Engineer: The target is the acyl carrier protein from Tsukamurella: MEESIREIVARHGRLTRAISEVAGGDDLYSLGLTSHAAVNVMLAIEDRFAIEFPDSDMSKNTFGTMDSIVATVHRLAG

The starting antibody Fv, numbered sequentially along each chain, is: VH: QVQLVQSGAEVKKPGASVKVSCKASGYTFTDYSIHWVRQAPGQRLEWMGWIDPGSGSTRYSQKFQDRVTITRDTSTTTAYMELSSLRSEDTAVYYCALAPNGIAPEILDIWGQGTMVTVSS VL: DIVMTQSPDSLAVSLGERATINCKSSQSLFFKYKNFNALAWYQQKPGQPPNLLIYWGSTRASGVPDRFSGSGSGTDFTLTISSLQAEDVAVYYCHQALDEPWTFGGGTKVEIK

In silico complex, binder last:
């Protein structure tokens, strides 16, 4: 699960650092993730895992770190 | 009532810094992101950056990234924008504005009254 | 950066007549997610902050009179004031919220003829 999400973030996140150098608690916004890129990451996750993010999970906080993305997807895929 | 009240007007010399405050009330502080937008006299509005009050995460316009710092204090429900190395072209009204906390396209719904910053030698 | 170009720069309209303001973006503002346009319109009176009128291209903000309407899609957008009132004298700005940096148009000043 996490490896697939990291691949998606690498592809869509437009980060300034290679995903292999991103720790789970690193602030993705400071690494280049824009709100627009976060939506693209979300849509790619929805497609890959056959899930749908509710509005309450479409927050800036959800996409702020790899740990928060993975935890949210784990809960939704359930 | 959702309300943003900003600190008063400031006069600065070139090279100084300014820190403008934006006191939020009437809503749960972490439910909205806070954006800073400025307007030089007779000019269009210019977006400077945002802060997510929950996490403290920020993004800055590339134009300002080396000179602007946006912070918040959750205990006083106040956001701050500090602009350093001021130049005369930084003379503007500085606004804070609220957008619903989210990653979808953001709508600046509620605005503060504005803070005039004048930079003159 | 997405460039927002408004026309005209100023507009004089008789009371009760229609005012039309155009906004063009340098790239499409259509946002495939939820099928809306990431465009807003603001009204600004002298000495006041901007006031949201229209968001998502055509949705009227709460409390905004019915005479204000937004239309268009993609790169071409229009704000229409169907029957101009004295209190509508202001500068109007379009604003794109699709991608950073979020940018504003140059403004259109609306005056009573």
């Amino acid at each position: 699960m996490e490896e697939s999400i990291r691949e998606i973030v690498a592809r869509h996140g437009r980060l300034t650092r290679a995903i292999s150098e991103v720790a789970g608690g690193d602030d993705l916004y400071s690494l280049g993730l824009t709100s627009h890129a976060a939506v693209n990451v979300m849509l790619a996750i929805e497609d890959r895992f056959a899930i749908e993010f509710p509005d309450s999970d479409m927050s800036k906080n959800t996409f702020g770190t790899m740990d928060s993305i993975v935890a949210t997807v784990h809960r939704l895929a359930g | 009532q959702v309300q943003l009240v900003q600190s008063g007007a400031e006069v600065k010399k070139p090279g100084a810094s300014v820190k403008v405050s934006c006191k939020a009330s009437g809503y749960t502080f972490t439910d909205y992101s806070i954006h800073w937008v400025r307007q030089a006299p007779g000019q269009r509005l210019e977006w400077m950056g945002w802060i997510d009050p929950g996490s403290g995460s920020t993004r800055y316009s590339q134009k300002f990234q080396d000179r602007v710092t946006i912070t918040r204090d959750t205990s006083t429900t106040t956001a701050y924008m500090e602009l350093s190395s001021l130049r005369s072209e930084d003379t503007a009204v500085y606004y804070c504005a609220l957008a619903p906390n989210g990653i979808a396209p953001e709508i600046l719904d509620i605005w503060g009254q504005g803070t005039m910053v004048t930079v003159s030698s | 950066d997405i460039v927002m170009t408004q026309s005209p720069d100023s507009l004089a309209v008789s009371l009760g007549e229609r005012a039309t303001i155009n906004c063009k973006s340098s790239q499409s503002l259509f946002f495939k997610y939820k099928n809306f346009n990431a465009l807003a319109w603001y009204q600004q009176k002298p000495g006041q902050p901007p006031n949201l009128l229209i968001y998502w291209g055509s949705t009227r903000a709460s409390g905004v009179p019915d005479r204000f309407s937004g239309s268009g899609s993609g790169t071409d957008f229009t704000l229409t004031i169907s029957s101009l009132q004295a209190e509508d004298v202001a500068v109007y700005y379009c604003h794109q919220a699709l991608d950073e940096p979020w940018t504003f148009g140059g403004g259109t000043k609306v005056e009573i003829k």

Analyst: All the structures and binding effects here are computed predictions, not laboratory measurements.

Engineer: What's the verdict on VL D99N, in CDR-L3?

Analyst: Unfavourable, with weaker predicted binding. The aspartate rests against target H36, and the asparagine hydrogen-bonds to that histidine instead. The two side chains have similar shapes, so the negative charge may be worth more than the new bond. The starting design remains the parent sequence.

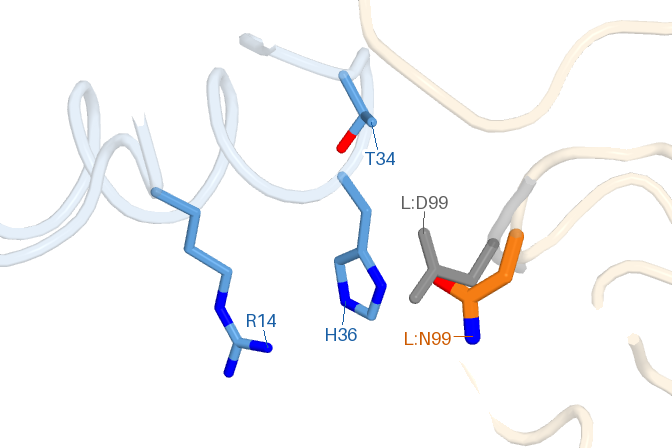
VL D99N beside target R14, T34 and H36, with the old side chain gray, the new one orange and target residues blue. Only one of the repeated predictions is pictured each time, with dashes for its possible hydrogen bonds; the text counts only contacts that most of the models share.

Engineer: Does VL F31Y, in CDR-L1, retain, exceed or fall short of the parent sequence's binding?

Analyst: It's predicted to retain it. Phenylalanine lies against target H36 and V39, while tyrosine keeps only the V39 contact. The ring seems to do enough, with no evident benefit from the hydroxyl, and the substitution isn't carried forward.

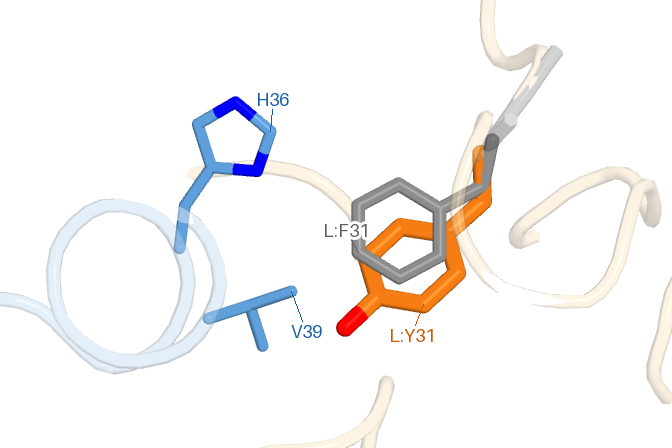
VL F31Y with target H36 and V39.

Engineer: How would you characterise the impact of VH D52N, in CDR-H2, on the bound state?

Analyst: Its modelled stability is essentially unaltered. Both residues touch target K60. Asparagine adds a hydrogen bond to target N61, and VH N101 gains packing and a backbone hydrogen bond with target K60. Those gains may just offset removing a negative charge beside the lysine. The aspartate stays.

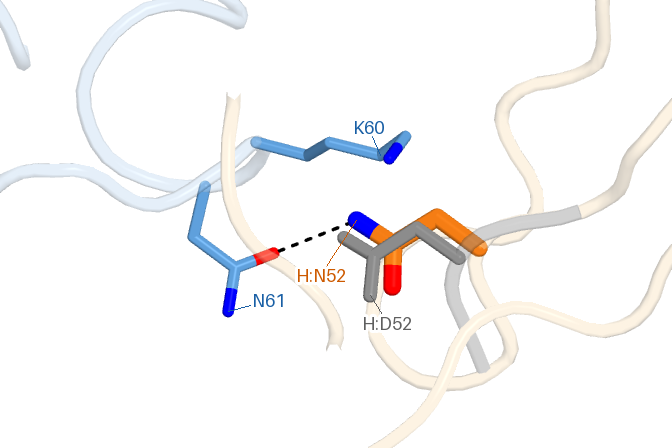
VH D52N with target K60 and N61.

Engineer: Is the VL E100Y candidate, in CDR-L3, an improvement over the parent sequence?

Analyst: No, it's predicted to be a large step backward. Glutamate sits against target T34, whereas the tyrosine candidate can't be placed reliably. The bulky ring or the lost charge could be responsible, but there are no dependable contacts to tell us.

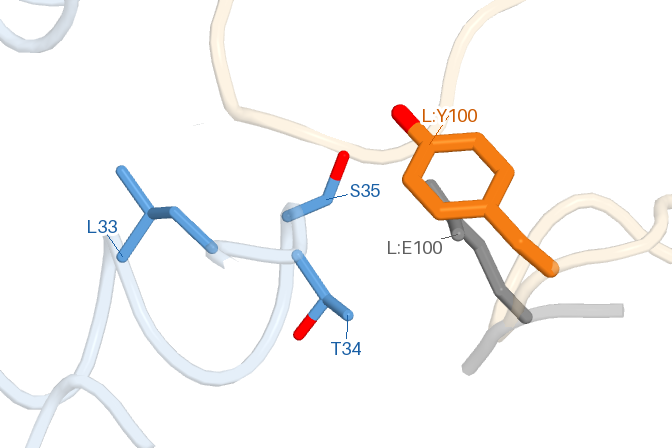
VL E100Y with target L33, T34 and S35.

Engineer: If we make VH I103S, in CDR-H3, do we lose affinity?

Analyst: Yes, predicted affinity falls sharply. Isoleucine nestles among target A38, V39, M42, M58 and F63, and its backbone hydrogen-bonds to that of M58. With serine, the binding arrangement becomes uncertain. A small polar side chain probably can't fill this hydrophobic pocket or shield it from water.

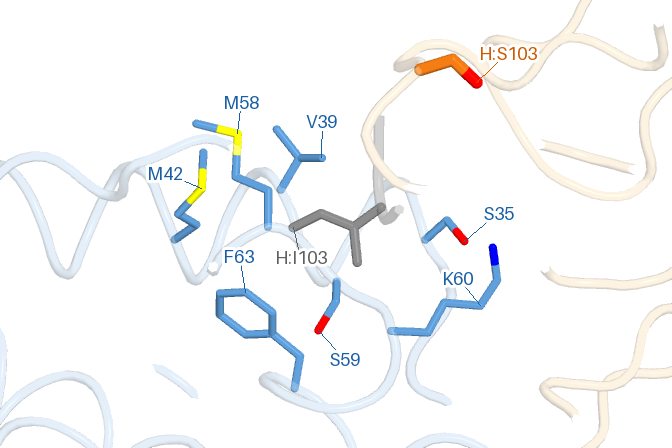
VH I103S laid onto the parent sequence's pose, with target V39, M42, M58 and F63 among the residues drawn.

Engineer: What's the verdict on VL L98S, in CDR-L3?

Analyst: Unfavourable: computed binding weakens. Leucine leans on target H36. Serine replaces that packing with a hydrogen bond from its backbone, and VH S57 picks up contact with target Y29. Apparently these don't make up for losing the nonpolar surface against the histidine ring.

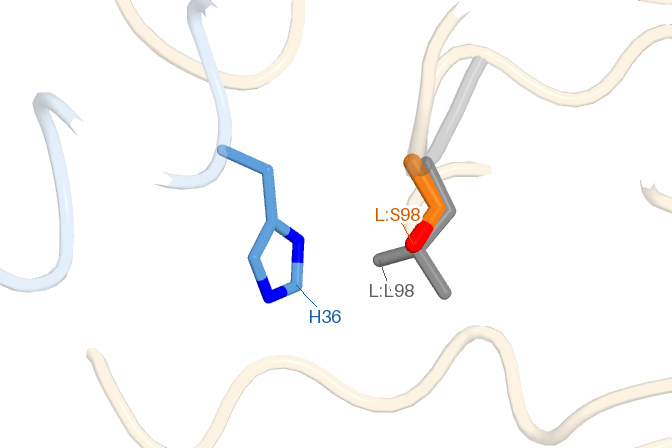
VL L98S with target H36.

Engineer: Does VH G102I, in CDR-H3, retain, exceed or fall short of the parent sequence's binding?

Analyst: It retains it, in the prediction. Glycine's backbone hydrogen bond to target K60 gives way to isoleucine packing against target M58. Meanwhile VH S33 gains a hydrogen bond to that lysine and VH D52 loses contact with it. There seems to be room for a side chain, but the trade is about even, so we keep the parent sequence.

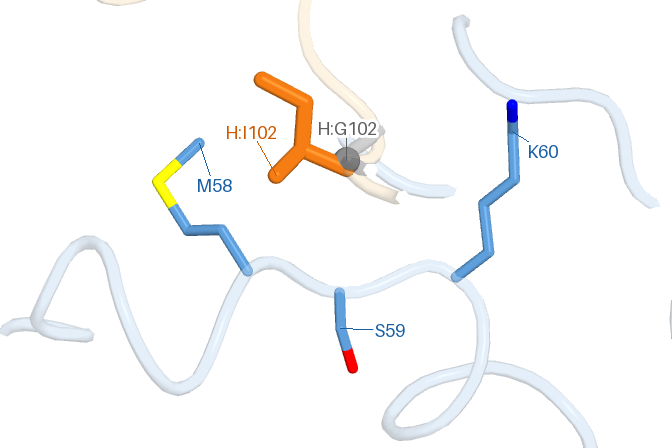
VH G102I with target M58, S59 and K60.

Engineer: What does VH S33N, in CDR-H1, do to the bound state?

Analyst: The modelled bound state is strongly destabilised. Asparagine touches target K60 as serine does, but VH D52 loses its contact there. The larger side chain may crowd the residues around the lysine, though the contacts alone don't explain so large a loss.

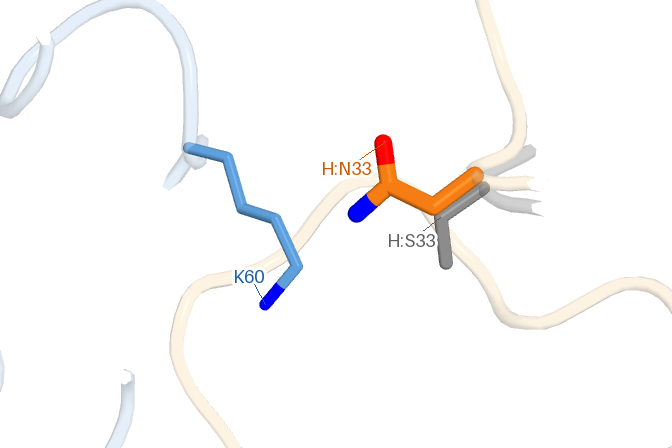
VH S33N with target K60.

Engineer: Is VH S57V, in CDR-H2, an improvement for binding the target?

Analyst: No, the prediction is a major step backward. Serine hydrogen-bonds to target D27, and with valine no trustworthy arrangement emerges. Valine has no hydroxyl to offer and would put a branched, nonpolar group beside a carboxylate, which is plausibly a poor match.

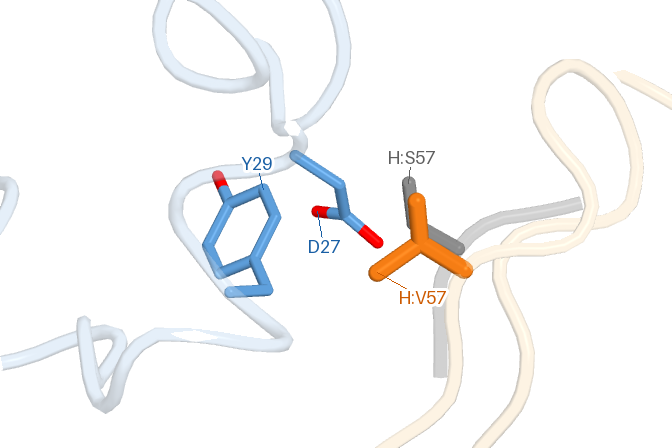
VH S57V with target D27 and Y29.

Engineer: If we make VL F31I, do we lose affinity?

Analyst: Yes, affinity is expected to fall. Phenylalanine reaches target H36 and V39, while isoleucine holds no consistent contact with the target. VH S57 gains contact with target Y29 without rescuing the candidate. Since tyrosine is tolerated, this position appears to need the reach and flat face of an aromatic ring.

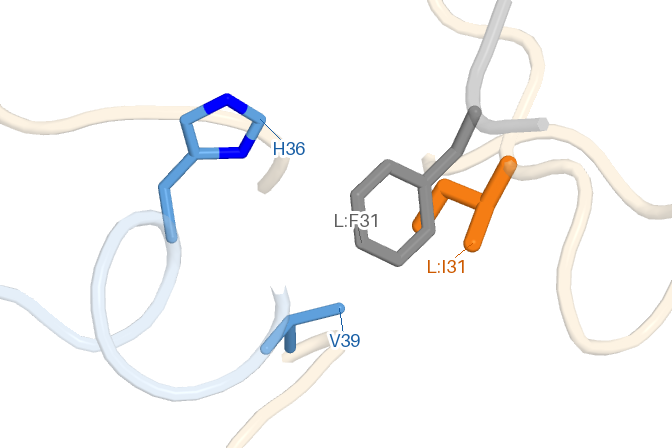
VL F31I with target H36 and V39.

Engineer: What's the verdict on VH A104I, in CDR-H3?

Analyst: Favourable: predicted binding improves. Alanine only grazes target V39. Isoleucine brushes target M58 instead, and VL K34 now packs against that methionine too. The direct contact is slight, so the benefit may come from enclosing the methionine more fully between the two chains. This candidate becomes the parent sequence.

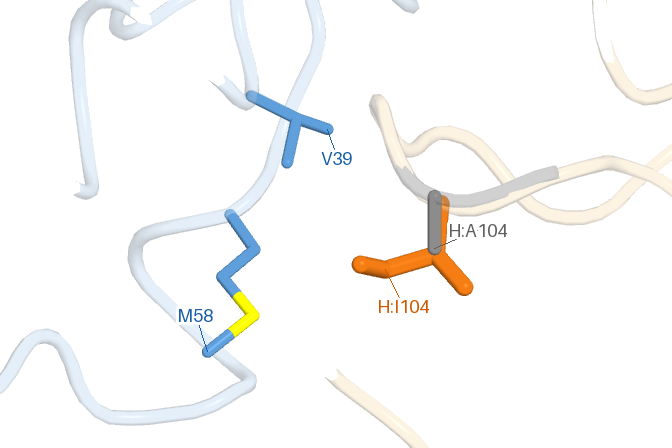
VH A104I with target V39 and M58.

Engineer: Does VH W50I, in CDR-H2, retain, exceed or fall short of the new parent sequence's binding?

Analyst: It's predicted to fall far short. Tryptophan spans target Y29 and K60, and the isoleucine candidate has no reliable placement. A broad indole can lie against both a tyrosine ring and a lysine's carbon chain, a span that isoleucine is probably too small to cover.

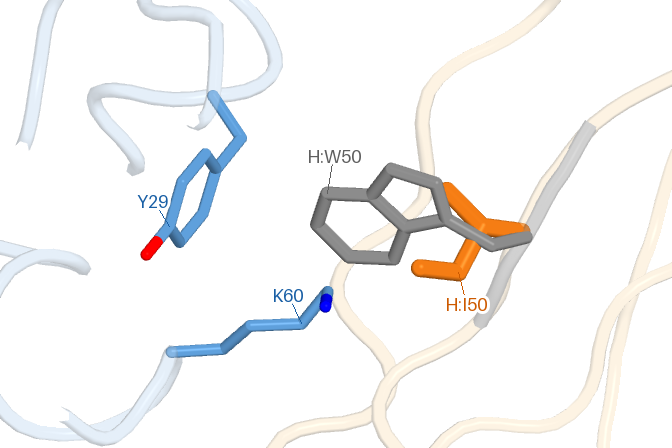
VH W50I laid onto the parent sequence's pose, with target Y29 and K60.

Engineer: How would you characterise the impact of VH R59M, in CDR-H2?

Analyst: The bound state is predicted to be about as stable. Arginine contacts target Y29, L33 and T34 and hydrogen-bonds to the Y29 backbone. Methionine keeps only the packing with Y29 and T34, and VH E106 loses its salt bridge to target K60. New hydrogen bonds may compensate: VL D99 with target T34 and the H36 backbone, and VL E100 with the target S35 backbone. The arginine stays.

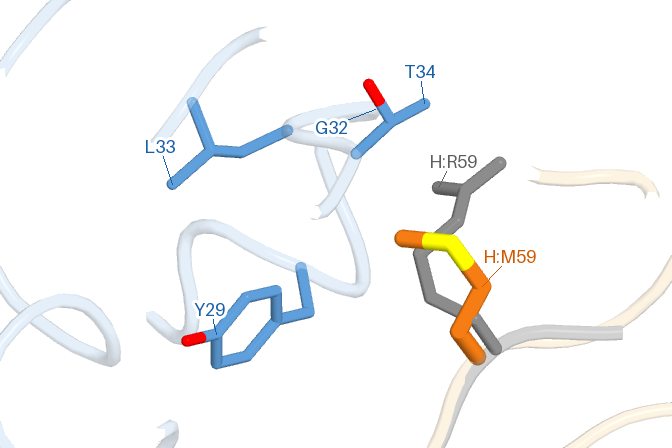
VH R59M with target Y29, G32, L33 and T34.

Engineer: Is VL Y33D, in CDR-L1, an improvement over the parent sequence?

Analyst: No, it's a large step backward in computed binding. Tyrosine covers target M42, L43 and M58, while aspartate reaches only L43. VL D99 also loses contact with target H36, although VH S57 gains contact with target Y29. The likely cost is uncovering a hydrophobic patch and setting a charge beside it.

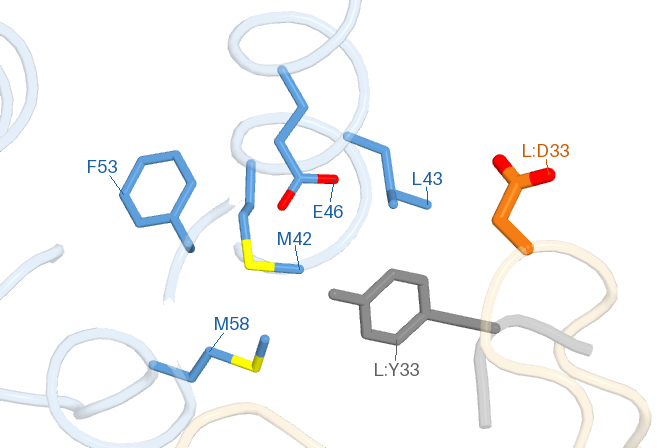
VL Y33D with target M42, L43, E46, F53 and M58.

Engineer: If we make VH G102T, do we lose affinity?

Analyst: No, we're predicted to gain it. Threonine keeps glycine's backbone hydrogen bond to target K60 and adds one from its hydroxyl to the target M58 backbone. VH N101 also settles against the lysine. Isoleucine is branched too but can't make the extra bond, which suggests the hydroxyl matters, though that candidate also lacks VH A104I. VH G102T joins the parent sequence.

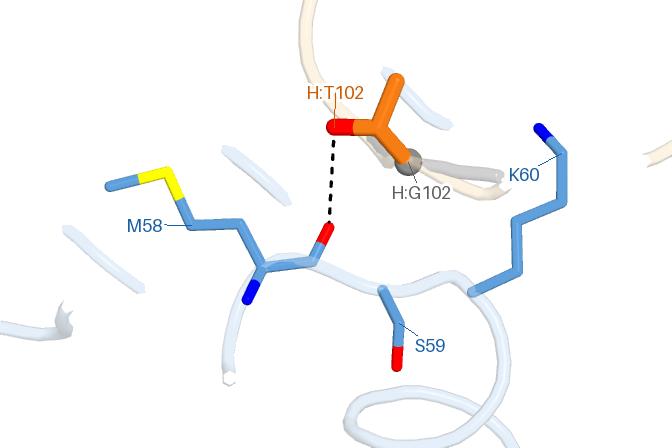
VH G102T with target M58, S59 and K60.

Engineer: What's the verdict on VH I103F?

Analyst: Unfavourable, with much weaker predicted binding. Phenylalanine keeps isoleucine's contacts with target A38, V39, M58 and F63 and the backbone bond, exchanging target S35 for S59. But VH N101 loses its hydrogen bond to the target K60 backbone, VH T102 loses its bond to the target M58 backbone, and VL K34 comes away from that methionine. The ring may be too bulky to let its neighbours seat properly. Together with serine, this suggests the pocket selects for shape as well as hydrophobicity.

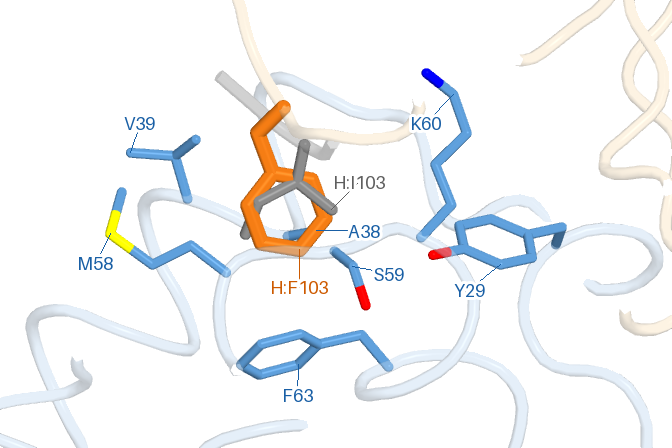
VH I103F with target Y29, A38, V39, M58, S59, K60 and F63.

Engineer: Does VH S57G retain, exceed or fall short of the parent sequence's binding?

Analyst: It falls short in the prediction. Serine's hydrogen bond to target D27 disappears, and glycine hardly reaches that residue. Both glycine and valine remove the hydroxyl and both lose ground, which points to that bond being useful. Valine's nonpolar bulk may explain its larger penalty.

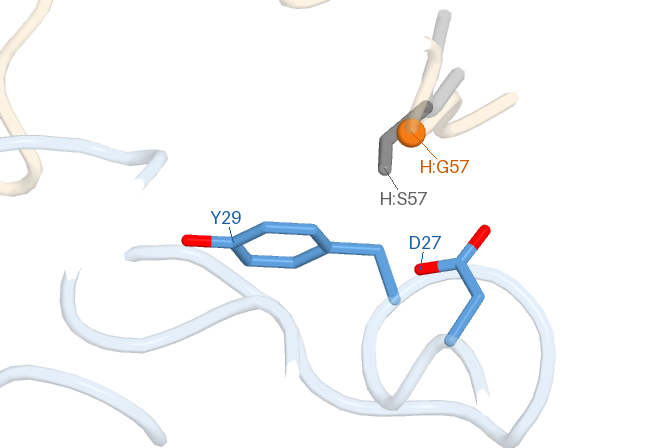
VH S57G with target D27 and Y29.

Engineer: Which design is best overall?

Analyst: The one carrying VH A104I and VH G102T. It's predicted to bind far better than the starting design, and its interface is modelled with confidence. Its sequence is: VH: QVQLVQSGAEVKKPGASVKVSCKASGYTFTDYSIHWVRQAPGQRLEWMGWIDPGSGSTRYSQKFQDRVTITRDTSTTTAYMELSSLRSEDTAVYYCALAPNTIIPEILDIWGQGTMVTVSS VL: DIVMTQSPDSLAVSLGERATINCKSSQSLFFKYKNFNALAWYQQKPGQPPNLLIYWGSTRASGVPDRFSGSGSGTDFTLTISSLQAEDVAVYYCHQALDEPWTFGGGTKVEIK

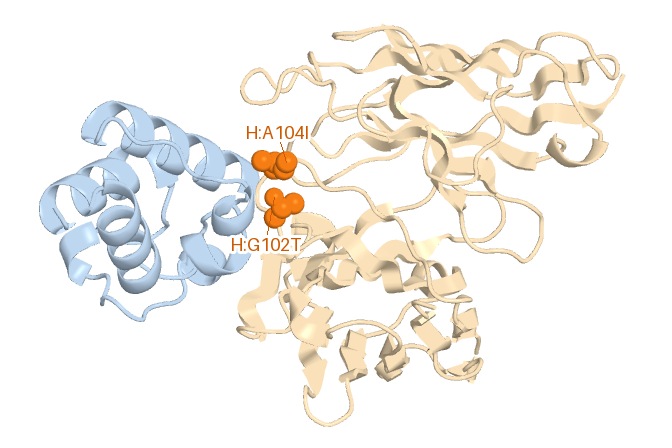
The whole final complex, with the target pale blue, the binder pale orange and the side chains from VH A104I and VH G102T as orange spheres.

Engineer: So what does this target want from a binder?

Analyst: The predictions favour well-fitted cover for the hydrophobic surface around target V39, M42, L43, M58 and F63. That means isoleucine at VH 103, tyrosine at VL 33, an aromatic ring at VL 31, and isoleucine over alanine at VH 104.

Around target K60, they favour the broad ring of VH W50, a small serine at VH 33, and threonine at VH 102, whose hydroxyl bonds to the nearby target backbone. Elsewhere they prefer the hydroxyl of VH S57 facing target D27, and VL L98 with the acidic VL D99 and VL E100 near target T34 and H36. The modelled interface also has salt bridges from VH E106 to target K60 and from VL K34 to target D55, though no substitution isolates their worth.

They disfavour serine or a bulky ring at VH 103, a short acid at VL 33, isoleucine in place of the rings at VH 50 and VL 31, and the larger replacements at VH 33 and VL 100. An extra hydrogen bond alone is no guarantee: the predicted gains come where CDR-H3 adds contact around target M58 while the surrounding interactions hold.